The surface that the binder covers on its target, Protein yippee-like from Eumetazoa, combines strands, loops and a short helical stretch, with nonpolar side chains lying among charged ones. The binder is an 83-residue helical minibinder. All structures and outcomes described here are computed rather than measured, and rest on assessing the interface in predicted complexes.

Target sequence: MGVVFLEHPNGPRYYCCKTCHSTPLTNRSEIMSTRFQGATGRAYLFRSCINVRLLKAETRMMITGRHKVRDVVCKLCSVKLGWWYEFATEEDQRYKEGHFILERDLIEEQTGLVESSDTSVDQNDQYM

Starting binder sequence: MSKLERFFRKLVRRLERFISVMRKGFHGKFFDLDPLYFIENLERRFYRQLREGKIDRKTERRIKRLLREAKRLMREFERRRRQ

In silico complex, binder last:
Amino acid sequence: MGVVFLEHPNGPRYYCCKTCHSTPLTNRSEIMSTRFQGATGRAYLFRSCINVRLLKAETRMMITGRHKVRDVVCKLCSVKLGWWYEFATEEDQRYKEGHFILERDLIEEQTGLVESSDTSVDQNDQYM
Amino acid sequence: MSKLERFFRKLVRRLERFISVMRKGFHGKFFDLDPLYFIENLERRFYRQLREGKIDRKTERRIKRLLREAKRLMREFERRRRQ
């Protein structure tokens, strides 16, 4: 197997894969909503992620309706971290398309090289 | 059908789906939004729309009944999660 190349986040606060402890996944500033739920508990919706692989698409019926999703795994250790929204059937749920769910208990917050006084997440309550 | 009637019909469908999912004793693969947040948001939207338009009393009673059942299931879910 070849060397796994990892991208690095540019923000002052970011999340890593908790299982392998070092794989950065996304900046805290990418949070769109903290009001999600996954298999292990609370989950966050992120605008974008790095260092992940997307598995095959599958249809999943959720409390907000039918979705086409792909499970998201850590690029390095392959642990399942959440899912990615490919398509949402309900019109008012389409804001999720192209965005990532990572489960809070499967990720770990770290401090980056660039410090910011405040990376706000006040926008997360506008989504349903 | 009017915009208001479409709203209430959609609300009934969402509440019935939520109740169905909750009754199946499900796990995280059926959730995406936090279920408490989801139900509270639906309730808030219902009462906001009720102030702005007329709804037949049968539909109003149905939605209130569905909201009560959804909340009952939510309390049971929260109780189980804490155990």
């Amino acid at each position: 197997m070849g060397v796994v190349f990892l991208e690095h986040p540019n923000g002052p606060r970011y999340y890593c894969c908790k299982t392998c402890h070092s794989t950065p996944l996304t900046n805290r500033s990418e949070i769109m909503s903290t009001r999600f739920q996954g298999a292990t508990g609370r989950a966050y919706l992120f605008r974008s992620c790095i260092n992940v692989r997307l598995l095959k698409a599958e249809t999943r019926m959720m409390i907000t309706g039918r979705h086409k999703v792909r499970d998201v795994v850590c690029k390095l250790c392959s642990v399942k971290l959440g899912w990615w929204y490919e398509f949402a059937t309900e019109e008012d749920q389409r804001y999720k398309e192209g965005h990532f769910i990572l489960e809070r208990d499967l990720i770990e917050e770290q401090t980056g090289l660039v410090e910011s006084s405040d990376t706000s997440v006040d926008q997360n309550d506008q989504y349903m | 059908m009017s915009k208001l009637e479409r709203f209430f019909r959609k609300l009934v469908r969402r509440l019935e789906r939520f109740i169905s999912v909750m009754r199946k004793g499900f796990h995280g693969k059926f959730f995406d939004l936090d279920p408490l947040y989801f139900i509270e948001n639906l309730e808030r939207r219902f009462y906001r729309q009720l102030r702005e338009g007329k709804i037949d009393r049968k539909t109003e009673r149905r939605i209130k009944r569905l909201l009560r059942e959804a909340k009952r299931l939510m309390r049971e879910f929260e109780r189980r999660r804490r155990q």

Each step mutates the template, meaning the best design so far.

The first step pairs F30L with F31Q, and the predicted binding verdict is favorable. Both lie in the binder loop between helices 1 and 2. Leu30 rests against target Ile63, where Phe30 made a backbone hydrogen bond. Phe31 lay against target Gln37 and Ile63, whereas Gln31 meets Gly38 and Trp83 and hydrogen-bonds to Arg60. The binder also shifts position, and neither mutation can be credited alone. Both enter the template.

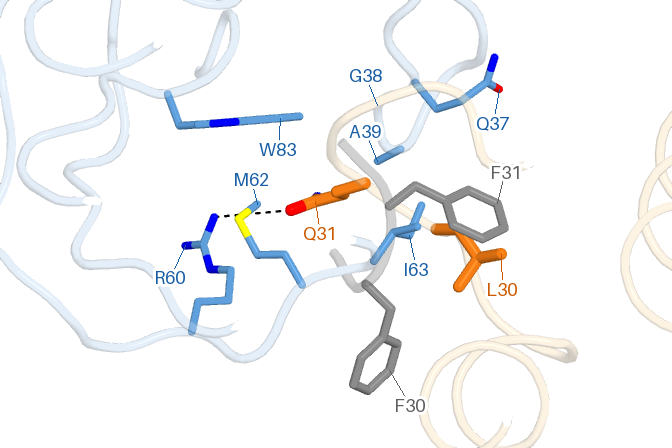
F30L and F31Q near target Arg60, Ile63 and Trp83, with old side chains gray, new ones orange and target residues blue. These views use one predicted model apiece and draw its polar contacts as dashes; a bond that most other predictions lack is treated as absent in the text.

In terms of predicted binding, D32W is a large setback from the template. Binder Asp32, in the same loop, hydrogen-bonds to target Gln37, Thr64 and Tyr85 and forms a salt bridge with Lys96. With tryptophan, the binder cannot be placed reliably, probably because a bulky, uncharged ring cannot serve this polar network.

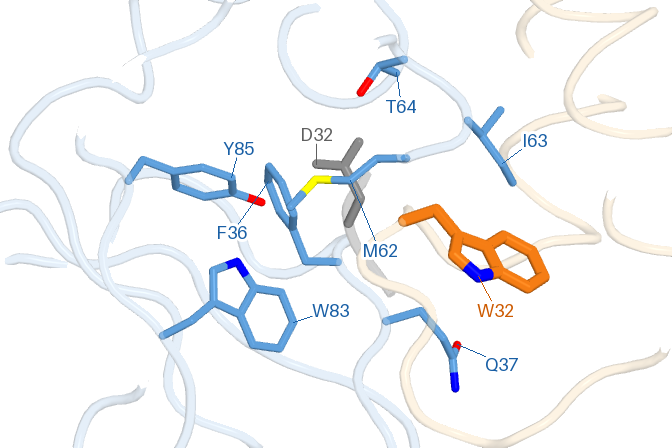
D32W with target Gln37, Thr64 and Tyr85.

L33F leaves the design a much weaker binder in the prediction. Binder Leu33 nestles against target Phe36 and Thr64, and phenylalanine yields no trustworthy arrangement of the complex. Both side chains are nonpolar, so size or shape is the likely problem.

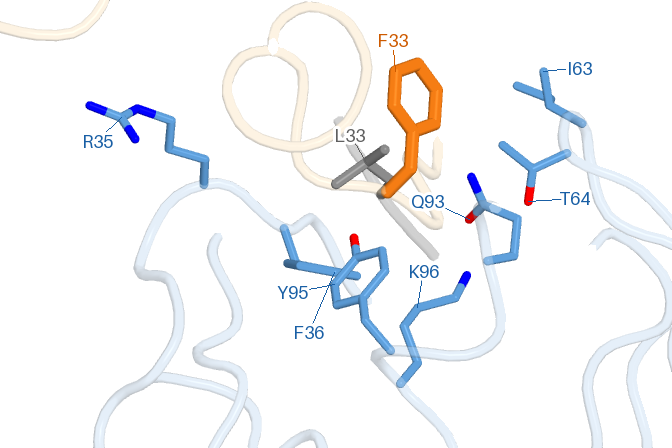
L33F with target Phe36 and Thr64.

The binder bearing F38D is predicted to engage the target far less tightly than the template does. Phe38, on binder helix 2, covers target Ile63 and Thr64. The aspartate variant finds no convincing docking position, which suggests that a charge is a poor substitute for this nonpolar cover.

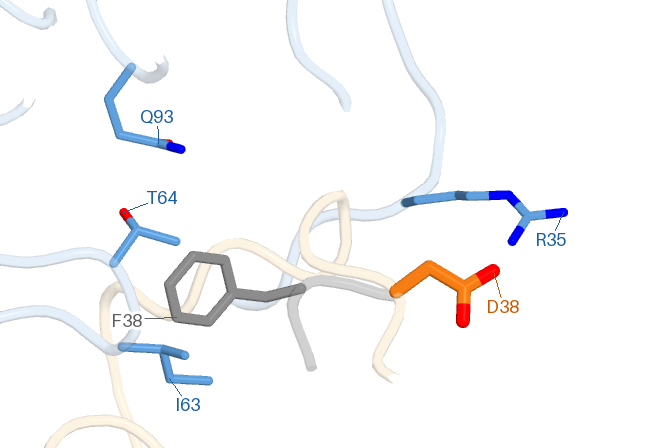
F38D with target Ile63 and Thr64.

Following Q31A, the modelled complex shows impaired binding. Alanine still touches target Gly38 and picks up Gln37, but it gives up glutamine's contact with Trp83 and hydrogen bond to Arg60. The reach and polar tip of binder Gln31 therefore appear useful.

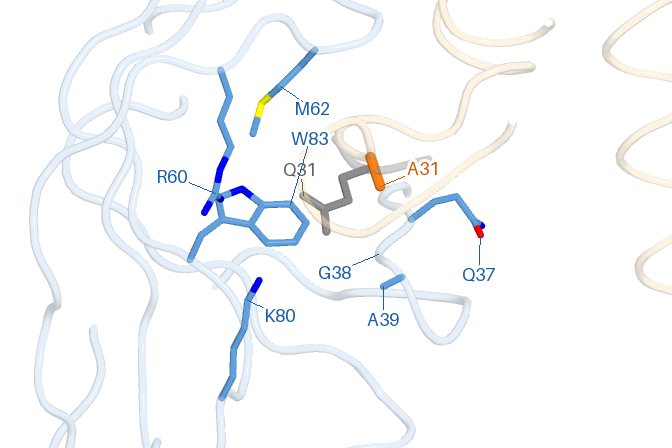
Q31A with target Gly38, Arg60 and Trp83.

Under F18V, predicted affinity for the target holds about steady. At this position on binder helix 1, valine contacts target Ile63 as phenylalanine does, so the ring seems dispensable, although binder Arg14 loses its salt bridge to target Glu90. The template keeps Phe18.

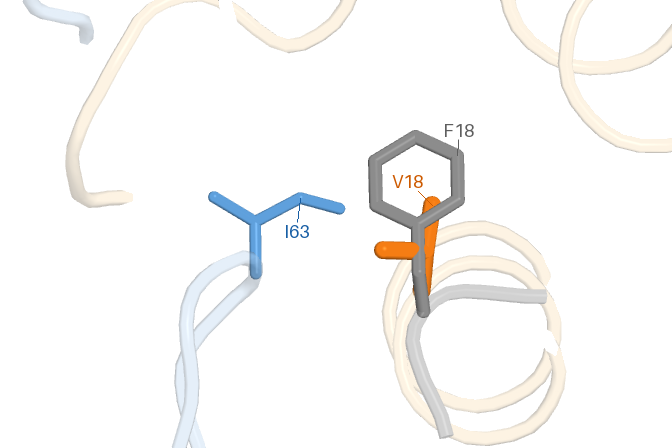
F18V with target Ile63.

For R14L, the computed binding verdict is strongly unfavorable. Arg14, on binder helix 1, forms salt bridges with target Glu90 and Asp92, while leucine merely leans on Glu90. Binder Arg13 and Arg17 pair with that glutamate as binder Lys10 lets go, but they apparently cannot replace the charge at position 14.

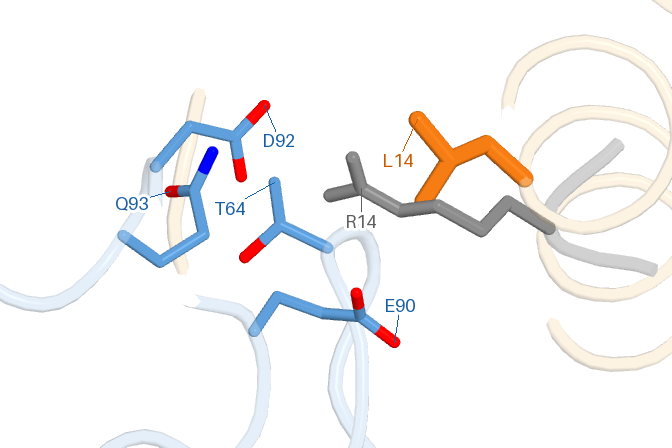
R14L with target Glu90 and Asp92.

In terms of predicted binding, R17D is an improvement over the template. Arg17, on binder helix 1, lies against target Met61, whereas aspartate makes no lasting contact. Binder Arg14, however, gains a hydrogen bond to the backbone of target Thr64. The benefit may be indirect, with the acid helping to position the arginine one helical turn away. R17D is carried forward.

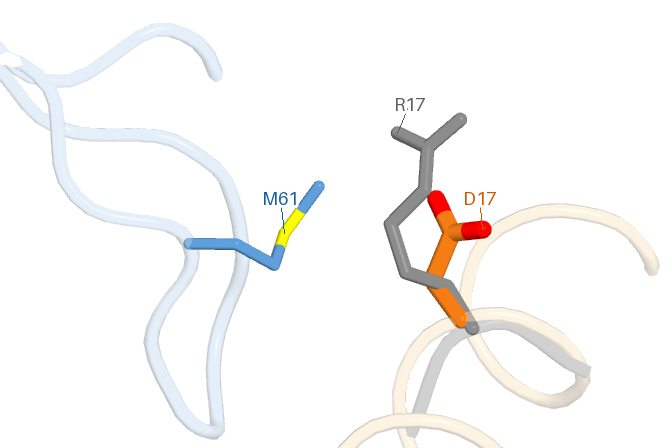
R17D with target Met61.

D34Y is expected to leave the design a much weaker binder. Asp34, at the end of the binder loop, makes a backbone hydrogen bond with target Arg35 and a salt bridge with Arg42. No dependable complex emerges with tyrosine, suggesting that this basic patch prefers a small acid.

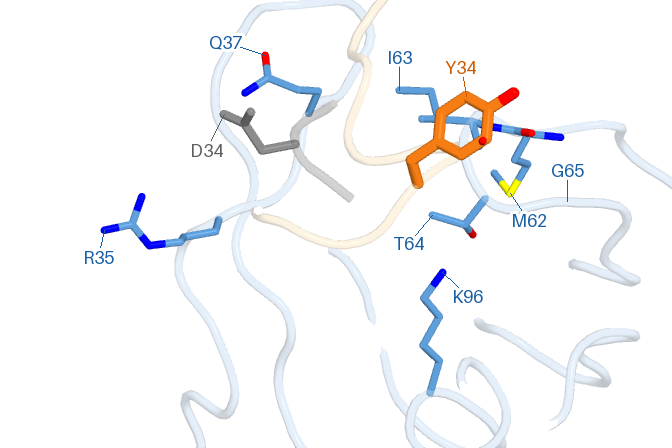
D34Y, with the variant laid onto the earlier design's pose, near target Arg35, Gln37 and Ile63.

The binder bearing L30T and L42E engages the target far less tightly than the template does in the model. Thr30 keeps the loop's contact with target Ile63. On binder helix 2, Leu42 only grazes target Asp92, and Glu42 has no persistent partner. Binder Lys10 and Arg14 also lose contacts. Reduced nonpolar packing or repulsion from Asp92 could contribute, but the two mutations are not separated.

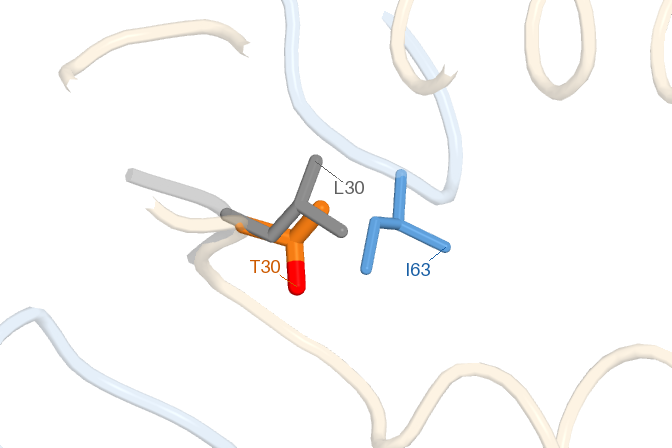
L30T with target Ile63.

Following D32M, the predicted complex shows severely impaired binding. Methionine abandons the polar network of binder Asp32 for a contact with target Trp83, the binder moves, and its Asp34 loses the backbone bond to target Arg35. A flexible chain fares badly just as tryptophan does, which points to the missing carboxylate.

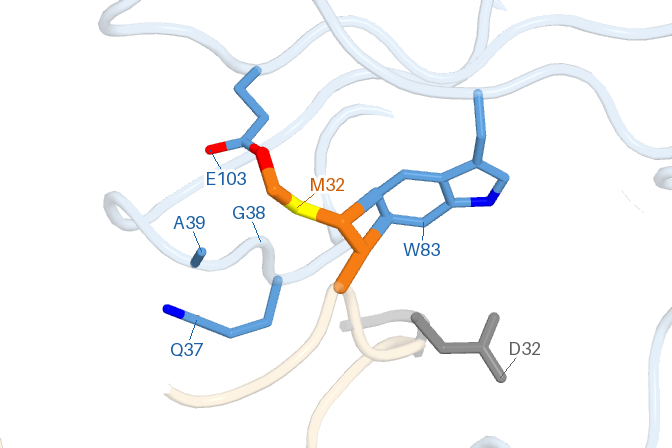
D32M, with the old binder laid onto the new pose, near target Gln37 and Trp83.

Under Y37E and F38D together, computed affinity drops sharply. On binder helix 2, Glu37 loses the tyrosine's contact with target Arg35. Asp38 leaves target Ile63 and Thr64 and hydrogen-bonds to Gln93, close to the like charge of Asp92. F38D alone is very damaging on an earlier template and could account for the loss, so the effect of Y37E remains unclear.

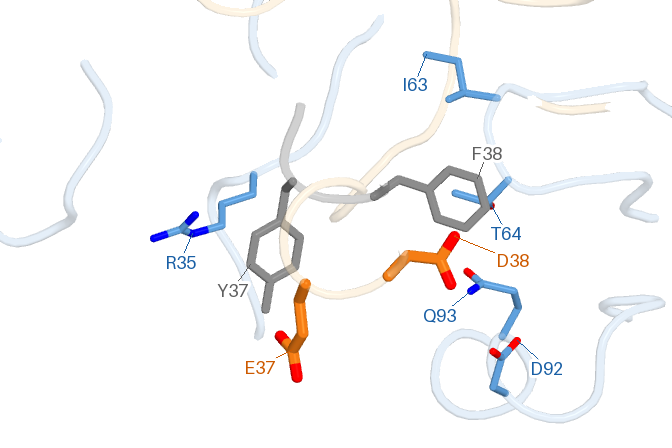
Y37E and F38D with target Arg35, Ile63, Asp92 and Gln93.

For Y37D, the predicted binding verdict is favorable. Aspartate preserves the contact with target Arg35 and adds a salt bridge to it. Binder Asp34 now pairs with that arginine too, while binder Gln31 gains a contact with target Met62 and a backbone hydrogen bond with Ile63. Better charge matching plausibly settles the whole loop. Y37D joins the template.

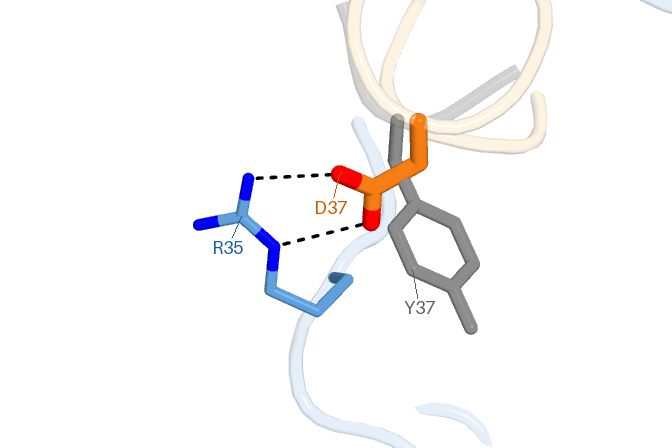
Y37D with target Arg35.

In terms of modelled binding, D34L falls far behind the template. Leucine forfeits the salt bridges to target Arg35 and Arg42, moves its backbone bond from Arg35 to Gln37, and lies against Ile63. The new nonpolar contact seems a poor exchange for the lost charge pairs.

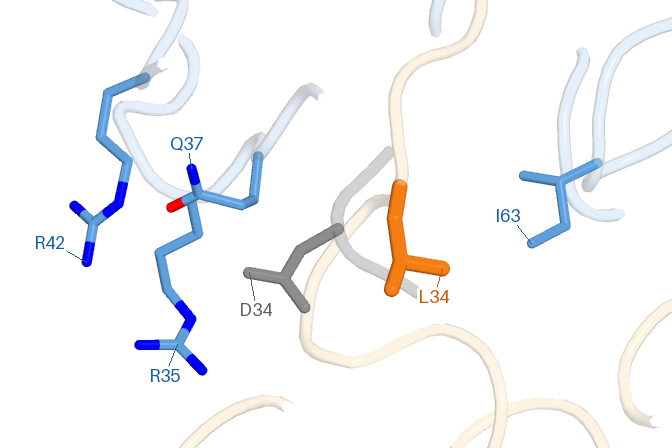
D34L with target Arg35, Gln37, Arg42 and Ile63.

Q31M leaves the design a weaker binder in the prediction. Methionine only brushes the nearby target residues, and the hydrogen bonds to Arg60 and the Ile63 backbone disappear. Because it is about as long as glutamine, reach alone appears insufficient without the amide.

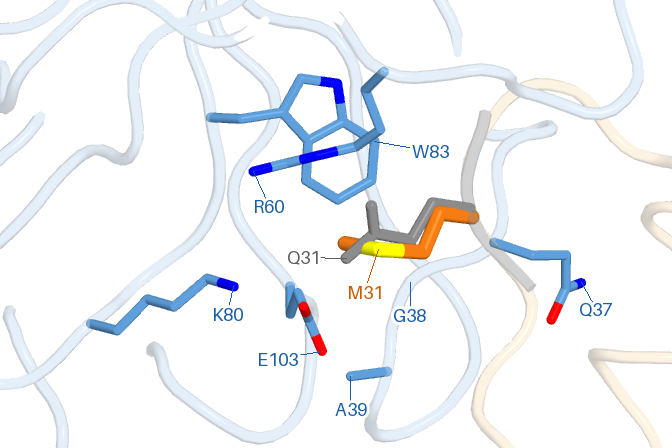
Q31M with target Gln37, Arg60 and Trp83.

The binder bearing R14Q is expected to engage the target less tightly than the template does. Glutamine touches target Glu90 and hydrogen-bonds to Asp92, but loses the salt bridges and the bond to the Thr64 backbone. The remaining polar contact may explain why the penalty is milder than with leucine, although the templates differ.

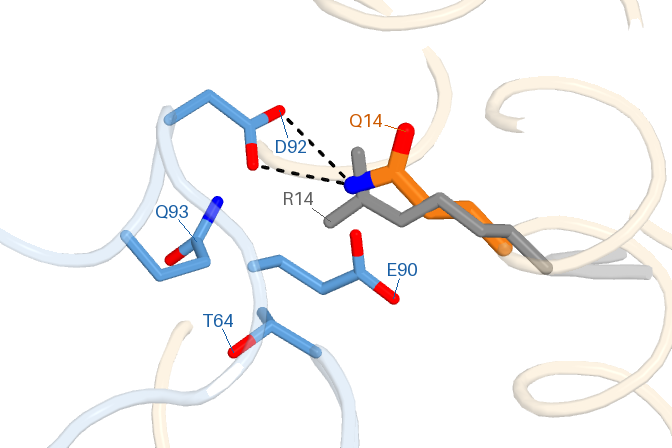
R14Q with target Thr64, Glu90 and Asp92.

Following Q31A with L33P, the computed complex shows greatly impaired binding. Binder Ala31 retains only the contact with target Trp83, while proline meets target Phe36 and Thr64 as leucine does. Binder Asp34 and Asp37 no longer rest against target Arg35. The loss exceeds that of Q31A alone on an earlier template, hinting that proline strains the loop, but its share is not isolated.

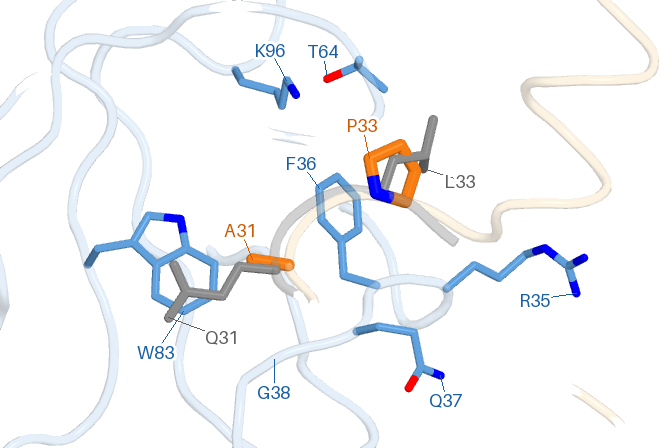
Q31A and L33P with target Phe36, Thr64 and Trp83.

Under D34Y, now on the template containing Asp37, predicted affinity falls steeply. Tyrosine lies against target Gln37 and Ile63 instead of pairing with Arg35 and Arg42, and the binder is displaced. The added acid at binder position 37 apparently cannot stand in for Asp34.

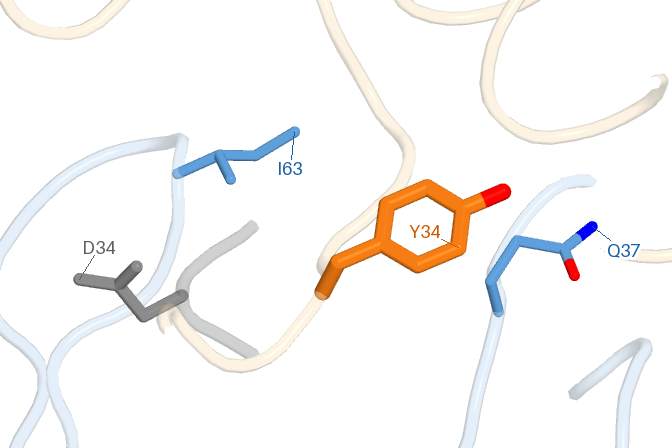
D34Y, with the old binder laid onto the new pose, near target Gln37 and Ile63.

For F77L, the predicted binding verdict is neutral. On binder helix 3, leucine loses the phenylalanine's contact with target Gln37, and binder Arg81 loses its hydrogen bond to the same residue. Arg81 also escapes the like charge of target Arg42, and binder Leu33 gains a contact with target Arg35. These changes may cancel or simply matter little. The template keeps Phe77.

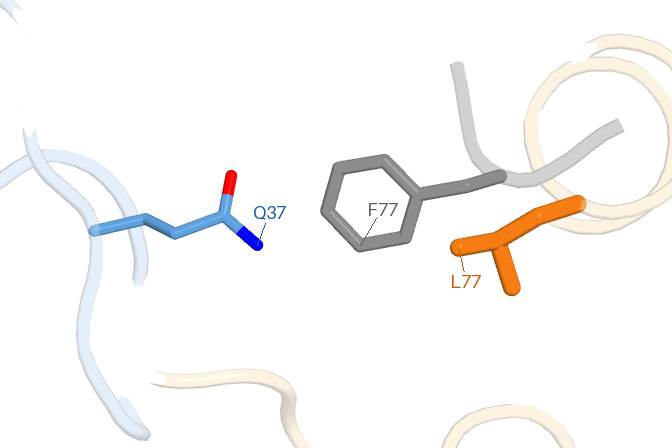
F77L with target Gln37.

The best design overall carries F30L, F31Q, R17D and Y37D. It is predicted to bind far better than the starting design, and its interface is modelled with confidence.

Final binder sequence: MSKLERFFRKLVRRLEDFISVMRKGFHGKLQDLDPLDFIENLERRFYRQLREGKIDRKTERRIKRLLREAKRLMREFERRRRQ

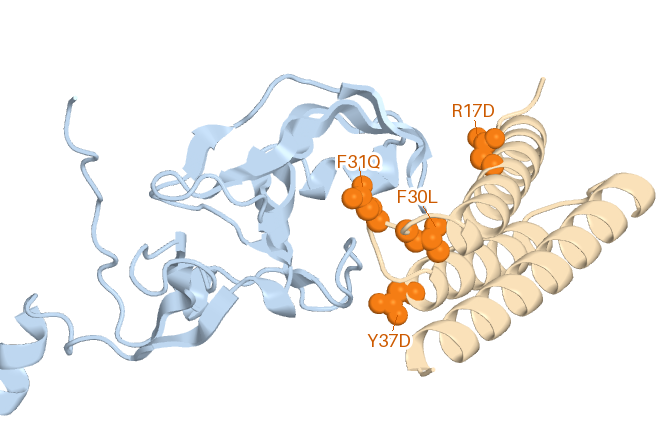
The final complex, with the target pale blue, the binder pale orange and side chains that differ from the start as orange spheres.

The predictions favor an interface centered on binder loop positions 31 to 34. Glutamine at 31 reaches target Arg60 and Trp83, aspartate at 32 bonds to Thr64, Tyr85 and Lys96, leucine at 33 fits against Phe36, and aspartate at 34 pairs with Arg35 and Arg42. Around this loop, they favor nonpolar cover for target Ile63, notably from binder Phe38, and matched charges on either side: binder Arg14 facing target Glu90 and Asp92, and binder Asp37 facing target Arg35. Aspartate is also favored at binder position 17, probably indirectly, while positions 18 and 77 tolerate smaller nonpolar side chains. The predictions argue against replacing the acids at 32 or 34 with nonpolar or aromatic residues, removing the amide at 31 or the positive charge at 14, enlarging 33 to phenylalanine, or placing an acid at 38.